# A nanobody against the antitoxin HigA, one side chain at a time

A methionine sat on a helix of our target, with phenylalanines from two loops of the starting nanobody gathered against it. Nearby lay a glutamate-rich helix and a loop carrying proline and tyrosine. The target was the antitoxin HigA from Bacteroidales, possibly just one domain of it. Every structure and every change in binding you will meet here was computed, and none was measured.

The target sequence: MNTQTRHFFDPAKLPAVYHPGETLYEKLQEMGMEVKEFATKISIPEEVIVSVIKGQGSITPKMAETFEMITKIPAYMWLRHQKSYDDFIARKKTSL

The starting nanobody: EVQLVESGGGLVQAGGSLRLSCVASGIDFGLYYMAWYRQPPGNERDWVATILLKRTFYADSVKGRFTVSRDNAKNTLYLQMNSLEPEDTATYYCWDYFFDIWGQGTLVTVSS

Folding the sequences together gives this model.
Amino acid sequence: MNTQTRHFFDPAKLPAVYHPGETLYEKLQEMGMEVKEFATKISIPEEVIVSVIKGQGSITPKMAETFEMITKIPAYMWLRHQKSYDDFIARKKTSL
Amino acid sequence: EVQLVESGGGLVQAGGSLRLSCVASGIDFGLYYMAWYRQPPGNERDWVATILLKRTFYADSVKGRFTVSRDNAKNTLYLQMNSLEPEDTATYYCWDYFFDIWGQGTLVTVSS
Repeated sequence: MNTQTRHFFDPAKLPAVYHPGETLYEKLQEMGMEVKEFATKISIPEEVIVSVIKGQGSITPKMAETFEMITKIPAYMWLRHQKSYDDFIARKKTSL
Repeated sequence: EVQLVESGGGLVQAGGSLRLSCVASGIDFGLYYMAWYRQPPGNERDWVATILLKRTFYADSVKGRFTVSRDNAKNTLYLQMNSLEPEDTATYYCWDYFFDIWGQGTLVTVSS
């Protein structure tokens, strides 16, 4: 038994890391804001935002800045979440 | 500076209930990836429960007795503990994935 691994919830051992688009959608629901309205406010085409929410599109640095303006979630956290998701997906592919 | 402060611990008889709180300060946007851990006296810190967005996950030893939840209007994570057993005696810690920070802990003692 390795006592050090039992002291921490290791981020690499999360049961799953979900696409940051799920976080975006949940935050918009909390704010009572529709996806169409959000896309208009940040001047990004709705289909691009929908792609992110569905987990198909990645959050770019420019997107992260505009997401922060509306959601107050810092841009660096959006990008960290995107990287964590990408790393999680890469690990799943190598384990198959 | 983001800080986590646990509260709600105390002495309770077996079969009783407690609700722990973990309040985050220094943020205004909510909590999304959080977990509860516990450290029994003289033992390692063990995972208890995790909340990832709307999804919840529990250690086998607490399933059906403990419920994790959050209230982002108050930036607070909760752990509702029911049907407590002496083996649940521990210091309980909350943890935030994105900030990678821990609270100072709150002691729960369950007497038989």

I number residues sequentially along each chain, without an antibody numbering scheme. That methionine was the target's Met77. Each step made one substitution in the nanobody and was compared with the baseline, the best design up to that point.

## CDR2 and the acidic helix

We begin with lysine in place of Leu53, which was predicted to weaken binding. The leucine had rested against the target's Glu22, Thr23 and Glu26. A positive charge might seem suited to those glutamates, but no reliable pose emerged, so I can only suspect that the spot needed a nonpolar surface.

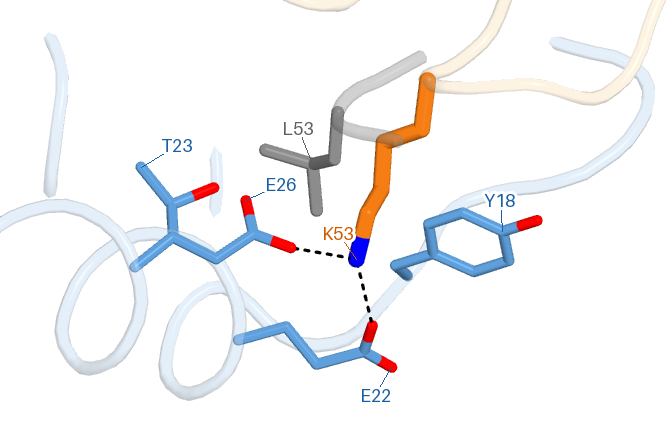
Lysine in place of Leu53 near the target's Glu22, Thr23 and Glu26, with the old side chain gray, the new one orange and target residues blue. Here and below, any dashes link polar atoms that lie close in one sampled model; the text counts only contacts that most of the models share.

The predicted effect of glutamate in place of Leu52 was a reduction in binding. Leucine had packed against the target's Pro15 and Tyr18, whereas glutamate only grazed that loop, and the binder's Tyr33 lost its hydrogen bond to the target's His81. Those rings probably offered a carboxylate little in return for shedding its water.

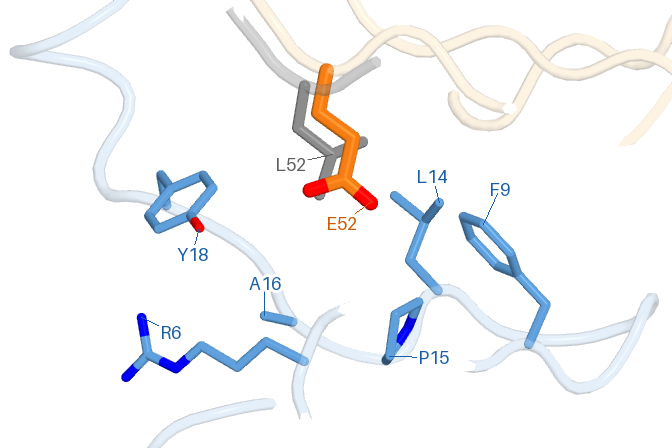
Glutamate in place of Leu52, with the target's Leu14, Pro15, Ala16 and Tyr18.

For glutamate in place of Lys54, the affinity forecast was a decline from the baseline. The lysine had hardly reached the target's Glu26, but its replacement brought a negative charge close to that acid. Repulsion was the likely cost, and the binder's Trp95 and Trp102 also left the target's Phe9 and Phe8.

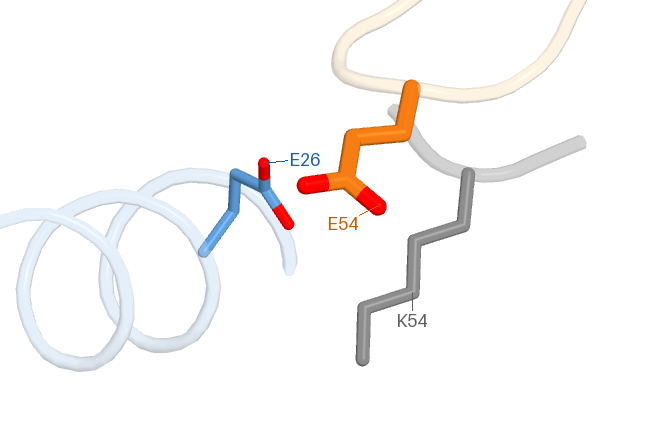
Glutamate in place of Lys54, beside the target's Glu26.

With tryptophan in place of Leu53, predicted binding rose, and this became the baseline. The indole kept leucine's contact with the target's Thr23, left the glutamates and reached Ile73. The pose shifted: the binder's Tyr32 gave up a hydrogen bond to the target's Glu30, made one to His81 and settled against Met77. I infer that a broad ring could bridge two parts of the site, though the repositioning may have mattered as much.

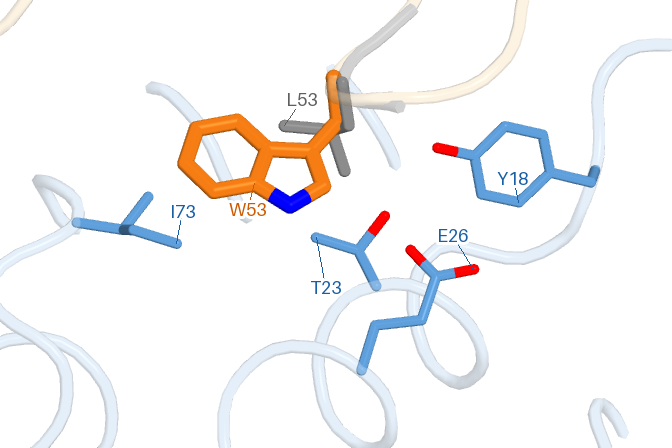
Tryptophan in place of Leu53, with the old binder laid onto the new pose and the target's Thr23, Glu26 and Ile73 drawn.

For asparagine in place of Lys54, the model expected binding to hold about level, so the baseline stood. In the shifted pose, lysine had formed a salt bridge with the target's Glu30, and asparagine traded it for a hydrogen bond to Glu26. Apparently a neutral donor could serve here too, where an acid had been penalized.

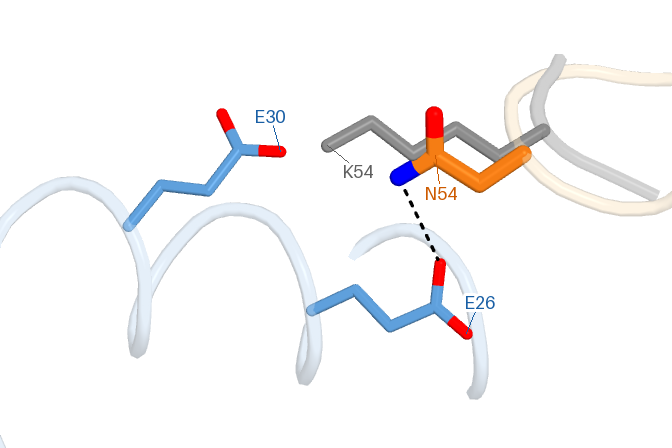
Asparagine in place of Lys54, with the target's Glu26 and Glu30.

## The helix from Met77 to Ser84

With histidine installed in place of Tyr97, the nanobody was predicted to be a superior binder, and the substitution was carried forward. This CDR3 tyrosine had leaned on the target's Ser84, which the smaller histidine merely brushed. The contacts did not explain the gain.

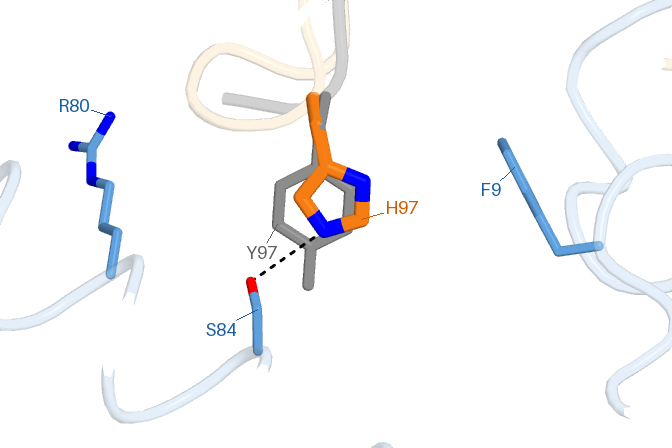
Histidine in place of Tyr97, with the target's Phe9, Arg80 and Ser84.

Methionine in place of Phe98 left predicted binding about unchanged, and phenylalanine stayed. Both side chains lay against the target's Met77, Arg80 and His81, and both residues kept a backbone hydrogen bond to Arg80. That suggested a long, flexible hydrophobic chain could stand in for the ring.

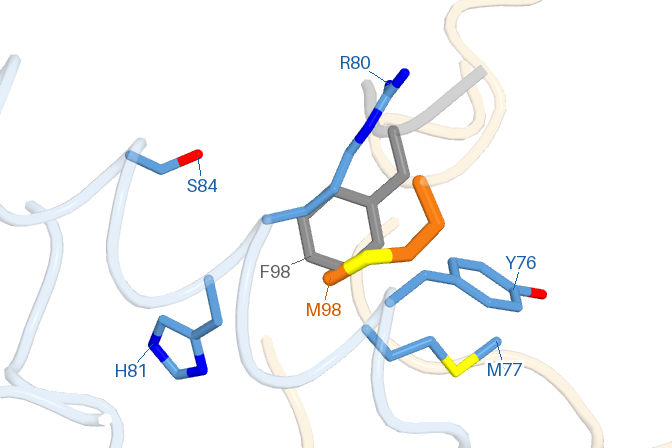
Methionine in place of Phe98, with the target's Met77, Arg80 and His81.

The computed effect of tryptophan in place of Tyr33 was a loss of binding. In CDR1, tyrosine had touched the target's Ser84, and tryptophan added Val17 and His81. However, the binder's Leu52 lost Val17 and its Thr50 lost Pro15, so the larger ring may have gained ground at its neighbors' expense.

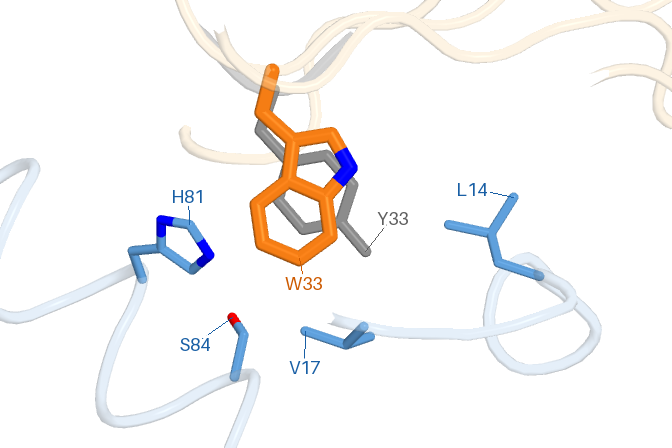
Tryptophan in place of Tyr33, with the target's Val17, His81 and Ser84.

## Across the site, from Pro15 to His81

For methionine in place of Phe57, the affinity forecast was a steep decline. This CDR2 ring had lain on the target's Pro15, while methionine met Ala16 instead. The pose moved, and the binder's Tyr32 lost its hold on the target's Met77 and His81. Aromatic faces pair well with proline, and that pairing may have steadied the whole interface.

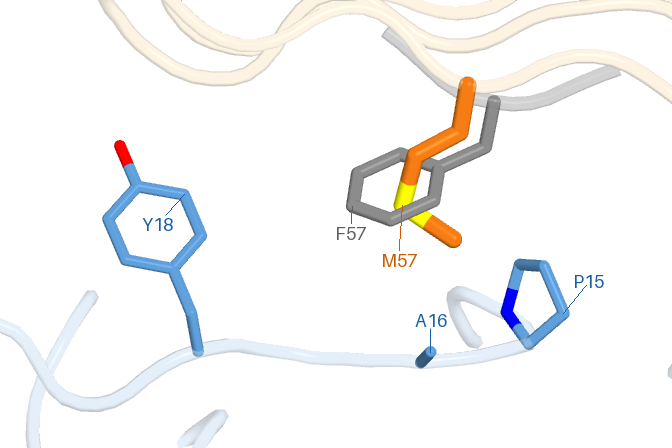
Methionine in place of Phe57, with the target's Pro15, Ala16 and Tyr18.

With phenylalanine in place of Trp53, predicted binding fell. Phenylalanine still reached the target's Thr23 and Ile73 and added Glu26 and Lys27, but the pose shifted and the binder's Leu52 came away from the target's Val17. Notice that touching more residues did not help. Perhaps the smaller ring seated the loop less well.

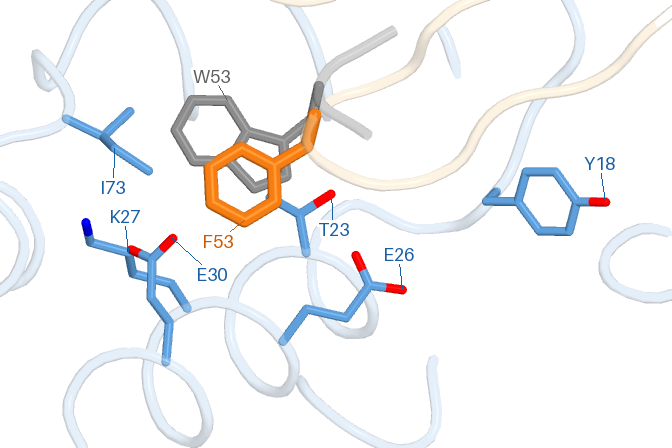
Phenylalanine in place of Trp53, with the target's Thr23, Glu26, Lys27 and Ile73.

For serine in place of Phe98, the model expected binding to fall. The backbone hydrogen bond to the target's Arg80 survived, but the packing against Met77, Arg80 and His81 vanished, and the binder shifted, losing contacts with Pro15 and Val17. Since methionine had been tolerated, the missing ingredient was probably hydrophobic bulk.

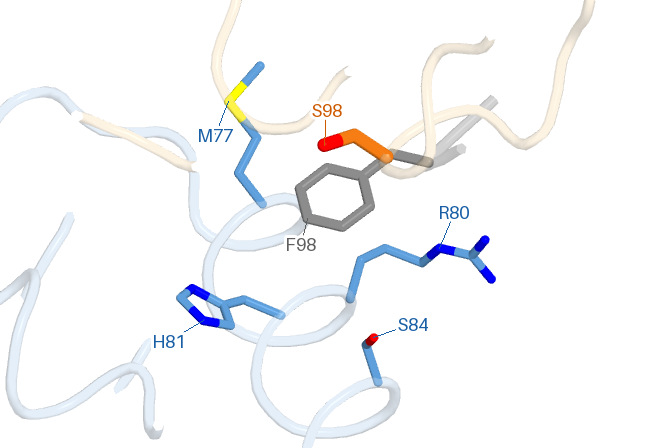
Serine in place of Phe98, with the target's Met77, Arg80 and His81.

With tryptophan installed in place of Tyr32, the nanobody was predicted to be an inferior binder. Like tyrosine, it packed against the target's Met77 and His81 and hydrogen-bonded to the histidine, and it also touched Thr23, Ile73 and Trp78. Nothing in those contacts accounted for the loss, although crowding was a possibility.

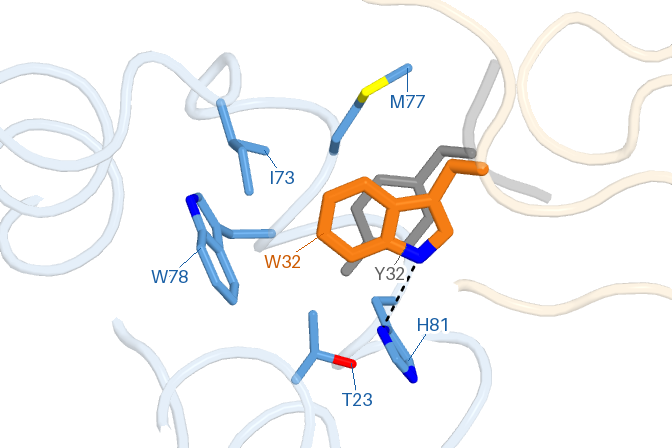
Tryptophan in place of Tyr32, with the target's Thr23, Ile73, Met77, Trp78 and His81.

## Around Tyr76

Arginine in place of Phe99 was predicted to strengthen binding, and it joined the baseline. This CDR3 phenylalanine had rested on the target's Tyr76, whereas arginine only skimmed Tyr76, Met77 and Arg80. Meanwhile the binder's Asp28 gained packing and a hydrogen bond with Tyr76. The benefit may therefore have been indirect, with the ring's departure letting CDR1 engage that tyrosine.

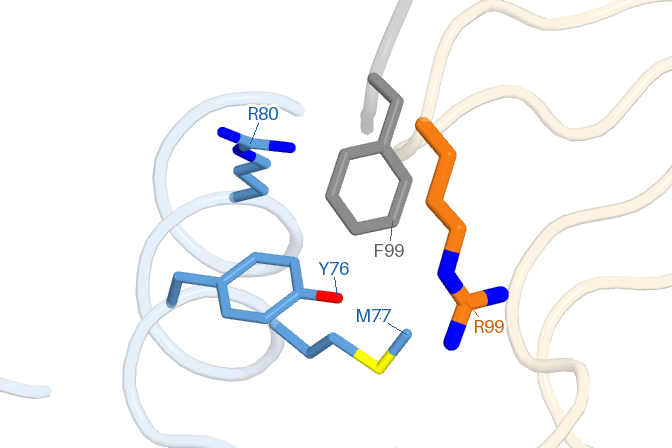
Arginine in place of Phe99, with the target's Tyr76, Met77 and Arg80.

The predicted effect of threonine in place of Phe98 was a reduction in binding. Threonine still touched the target's Arg80 and His81, but it lost Met77 and the backbone hydrogen bond, and the pose moved. Together with serine and methionine, it suggested that this side chain had to be long and nonpolar enough to cover Met77.

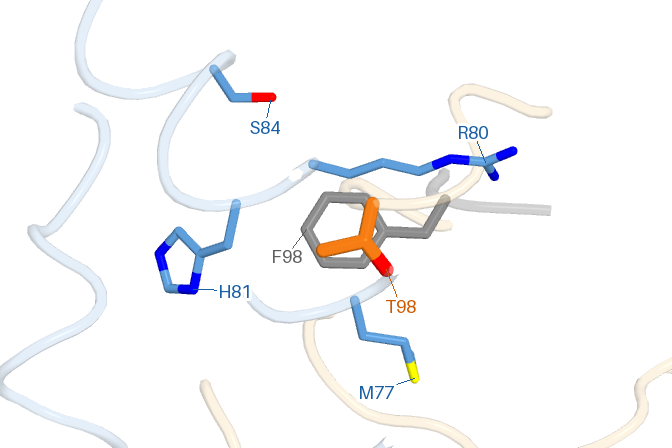
Threonine in place of Phe98, with the target's Met77, Arg80 and His81.

For proline in place of Asp100, the affinity forecast was a sharp decline. Neither residue made lasting contact with the target, though the framework's Tyr37 lost the target's Phe8. Direct contacts thus explained little. Proline restricts the backbone and lacks an amide hydrogen, so it may have distorted CDR3.

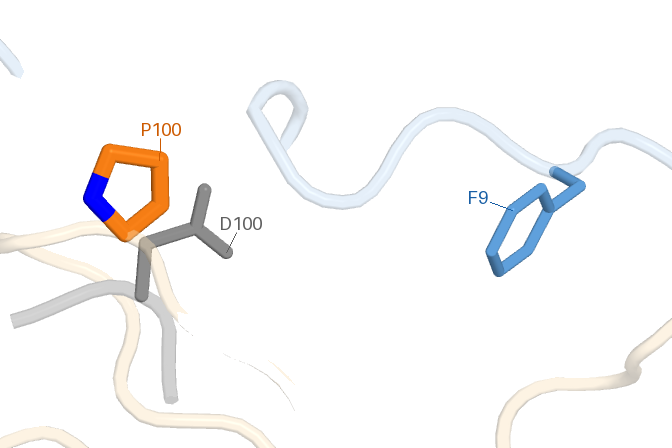
Proline in place of Asp100, with the target's Phe9.

With phenylalanine in place of Asp28, predicted binding dropped. Aspartate had packed and hydrogen-bonded with the target's Tyr76, while phenylalanine found no stable partner. The pose changed, and the binder's neighboring Phe29 lost the target's Lys72. This edge seemed to prefer a small hydrogen-bond acceptor to a hydrophobic ring.

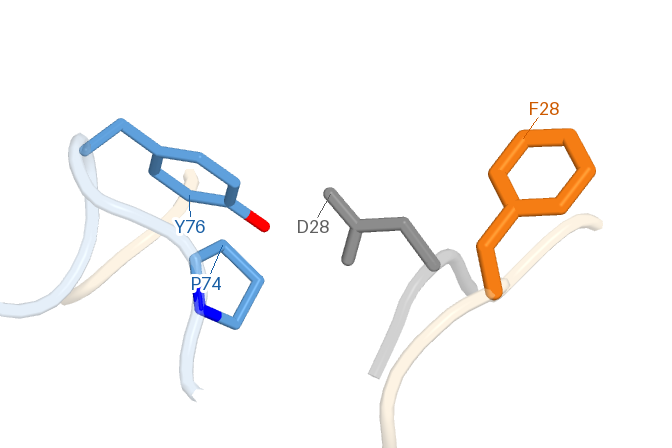
Phenylalanine in place of Asp28, with the target's Pro74 and Tyr76.

## CDR2 and CDR3 across the central helices

For phenylalanine in place of Trp53, now on the baseline carrying Arg99, the model expected binding to fall a long way. This time the ring kept only the target's Thr23 and lost Ile73. The binder shifted, and its Asp28 separated from the target's Tyr76. Phenylalanine had trailed on both backgrounds, which suggested that the full indole helped fix the pose.

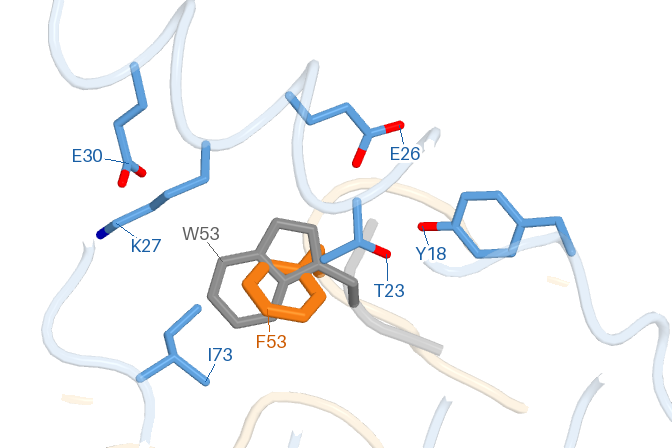
Phenylalanine in place of Trp53, with the target's Thr23, Glu26, Lys27 and Ile73.

With glycine installed in place of Arg99, the nanobody was predicted to be a poorer binder. Arginine's light touch on the target's Tyr76, Met77 and Arg80 disappeared, as did the backbone hydrogen bond from the binder's Phe98 to Arg80. Simply lacking a ring here evidently did not match arginine, and glycine may have left the loop too flexible.

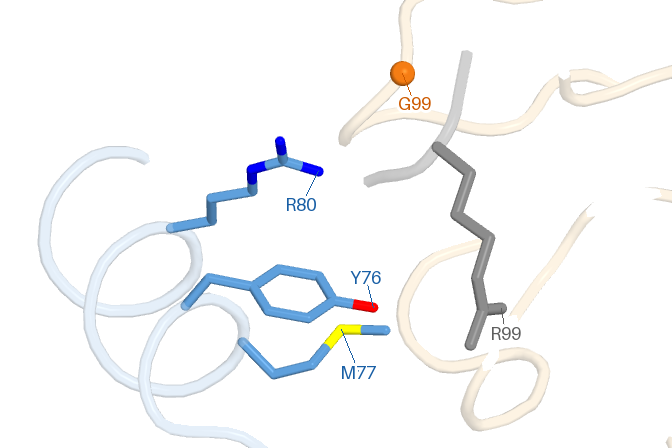
Glycine in place of Arg99, with the target's Tyr76, Met77 and Arg80.

Valine in place of Thr50 was predicted to weaken binding greatly. These similarly shaped residues both touched the target's Pro15 from the base of CDR2. Yet the pose shifted, with the binder's Tyr32 leaving the target's Ile73 and Met77. The local contact offered no explanation, but threonine's hydroxyl may have supported the nanobody's own structure.

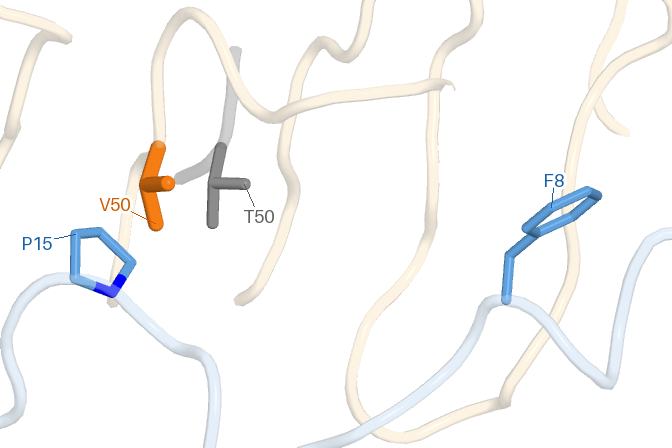
Valine in place of Thr50, with the target's Phe8 and Pro15.

## What this target wants

The best design carried tryptophan in place of Leu53, histidine in place of Tyr97 and arginine in place of Phe99. It was predicted to bind far better than the starting nanobody, with a confidently modelled interface.

Its sequence: EVQLVESGGGLVQAGGSLRLSCVASGIDFGLYYMAWYRQPPGNERDWVATILWKRTFYADSVKGRFTVSRDNAKNTLYLQMNSLEPEDTATYYCWDHFRDIWGQGTLVTVSS

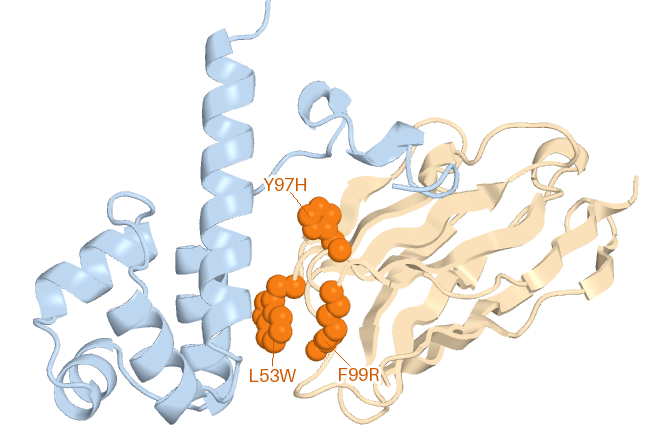
The whole final complex, with the target pale blue, the binder pale orange and the side chains that differ from the start shown as orange spheres.

The predictions favored a hydrophobic center with polar edges. The binder's Phe29, Tyr32 and Phe98 covered the target's Met77, with tyrosine preferred to tryptophan at position 32 and a long nonpolar side chain needed at 98. Position 53 did best with tryptophan spanning the target's Thr23 and Ile73. Along the target's loop from Pro15 to Tyr18, the preferred binder residues were Thr50, a hydrophobic Leu52 and an aromatic Phe57.

At the edges, the predictions favored the binder's Asp28 as a hydrogen-bond partner for the target's Tyr76, and lysine or asparagine at position 54 facing the acidic helix, where the binder's Arg55 also made salt bridges. Histidine at 97 and arginine at 99 were favored despite making little contact. The things to avoid were acids at binder positions 52 and 54, lysine at 53, short polar residues at 98, glycine or proline at 99 and 100 respectively, and larger rings at 32 and 33 that added contact without improving predicted binding.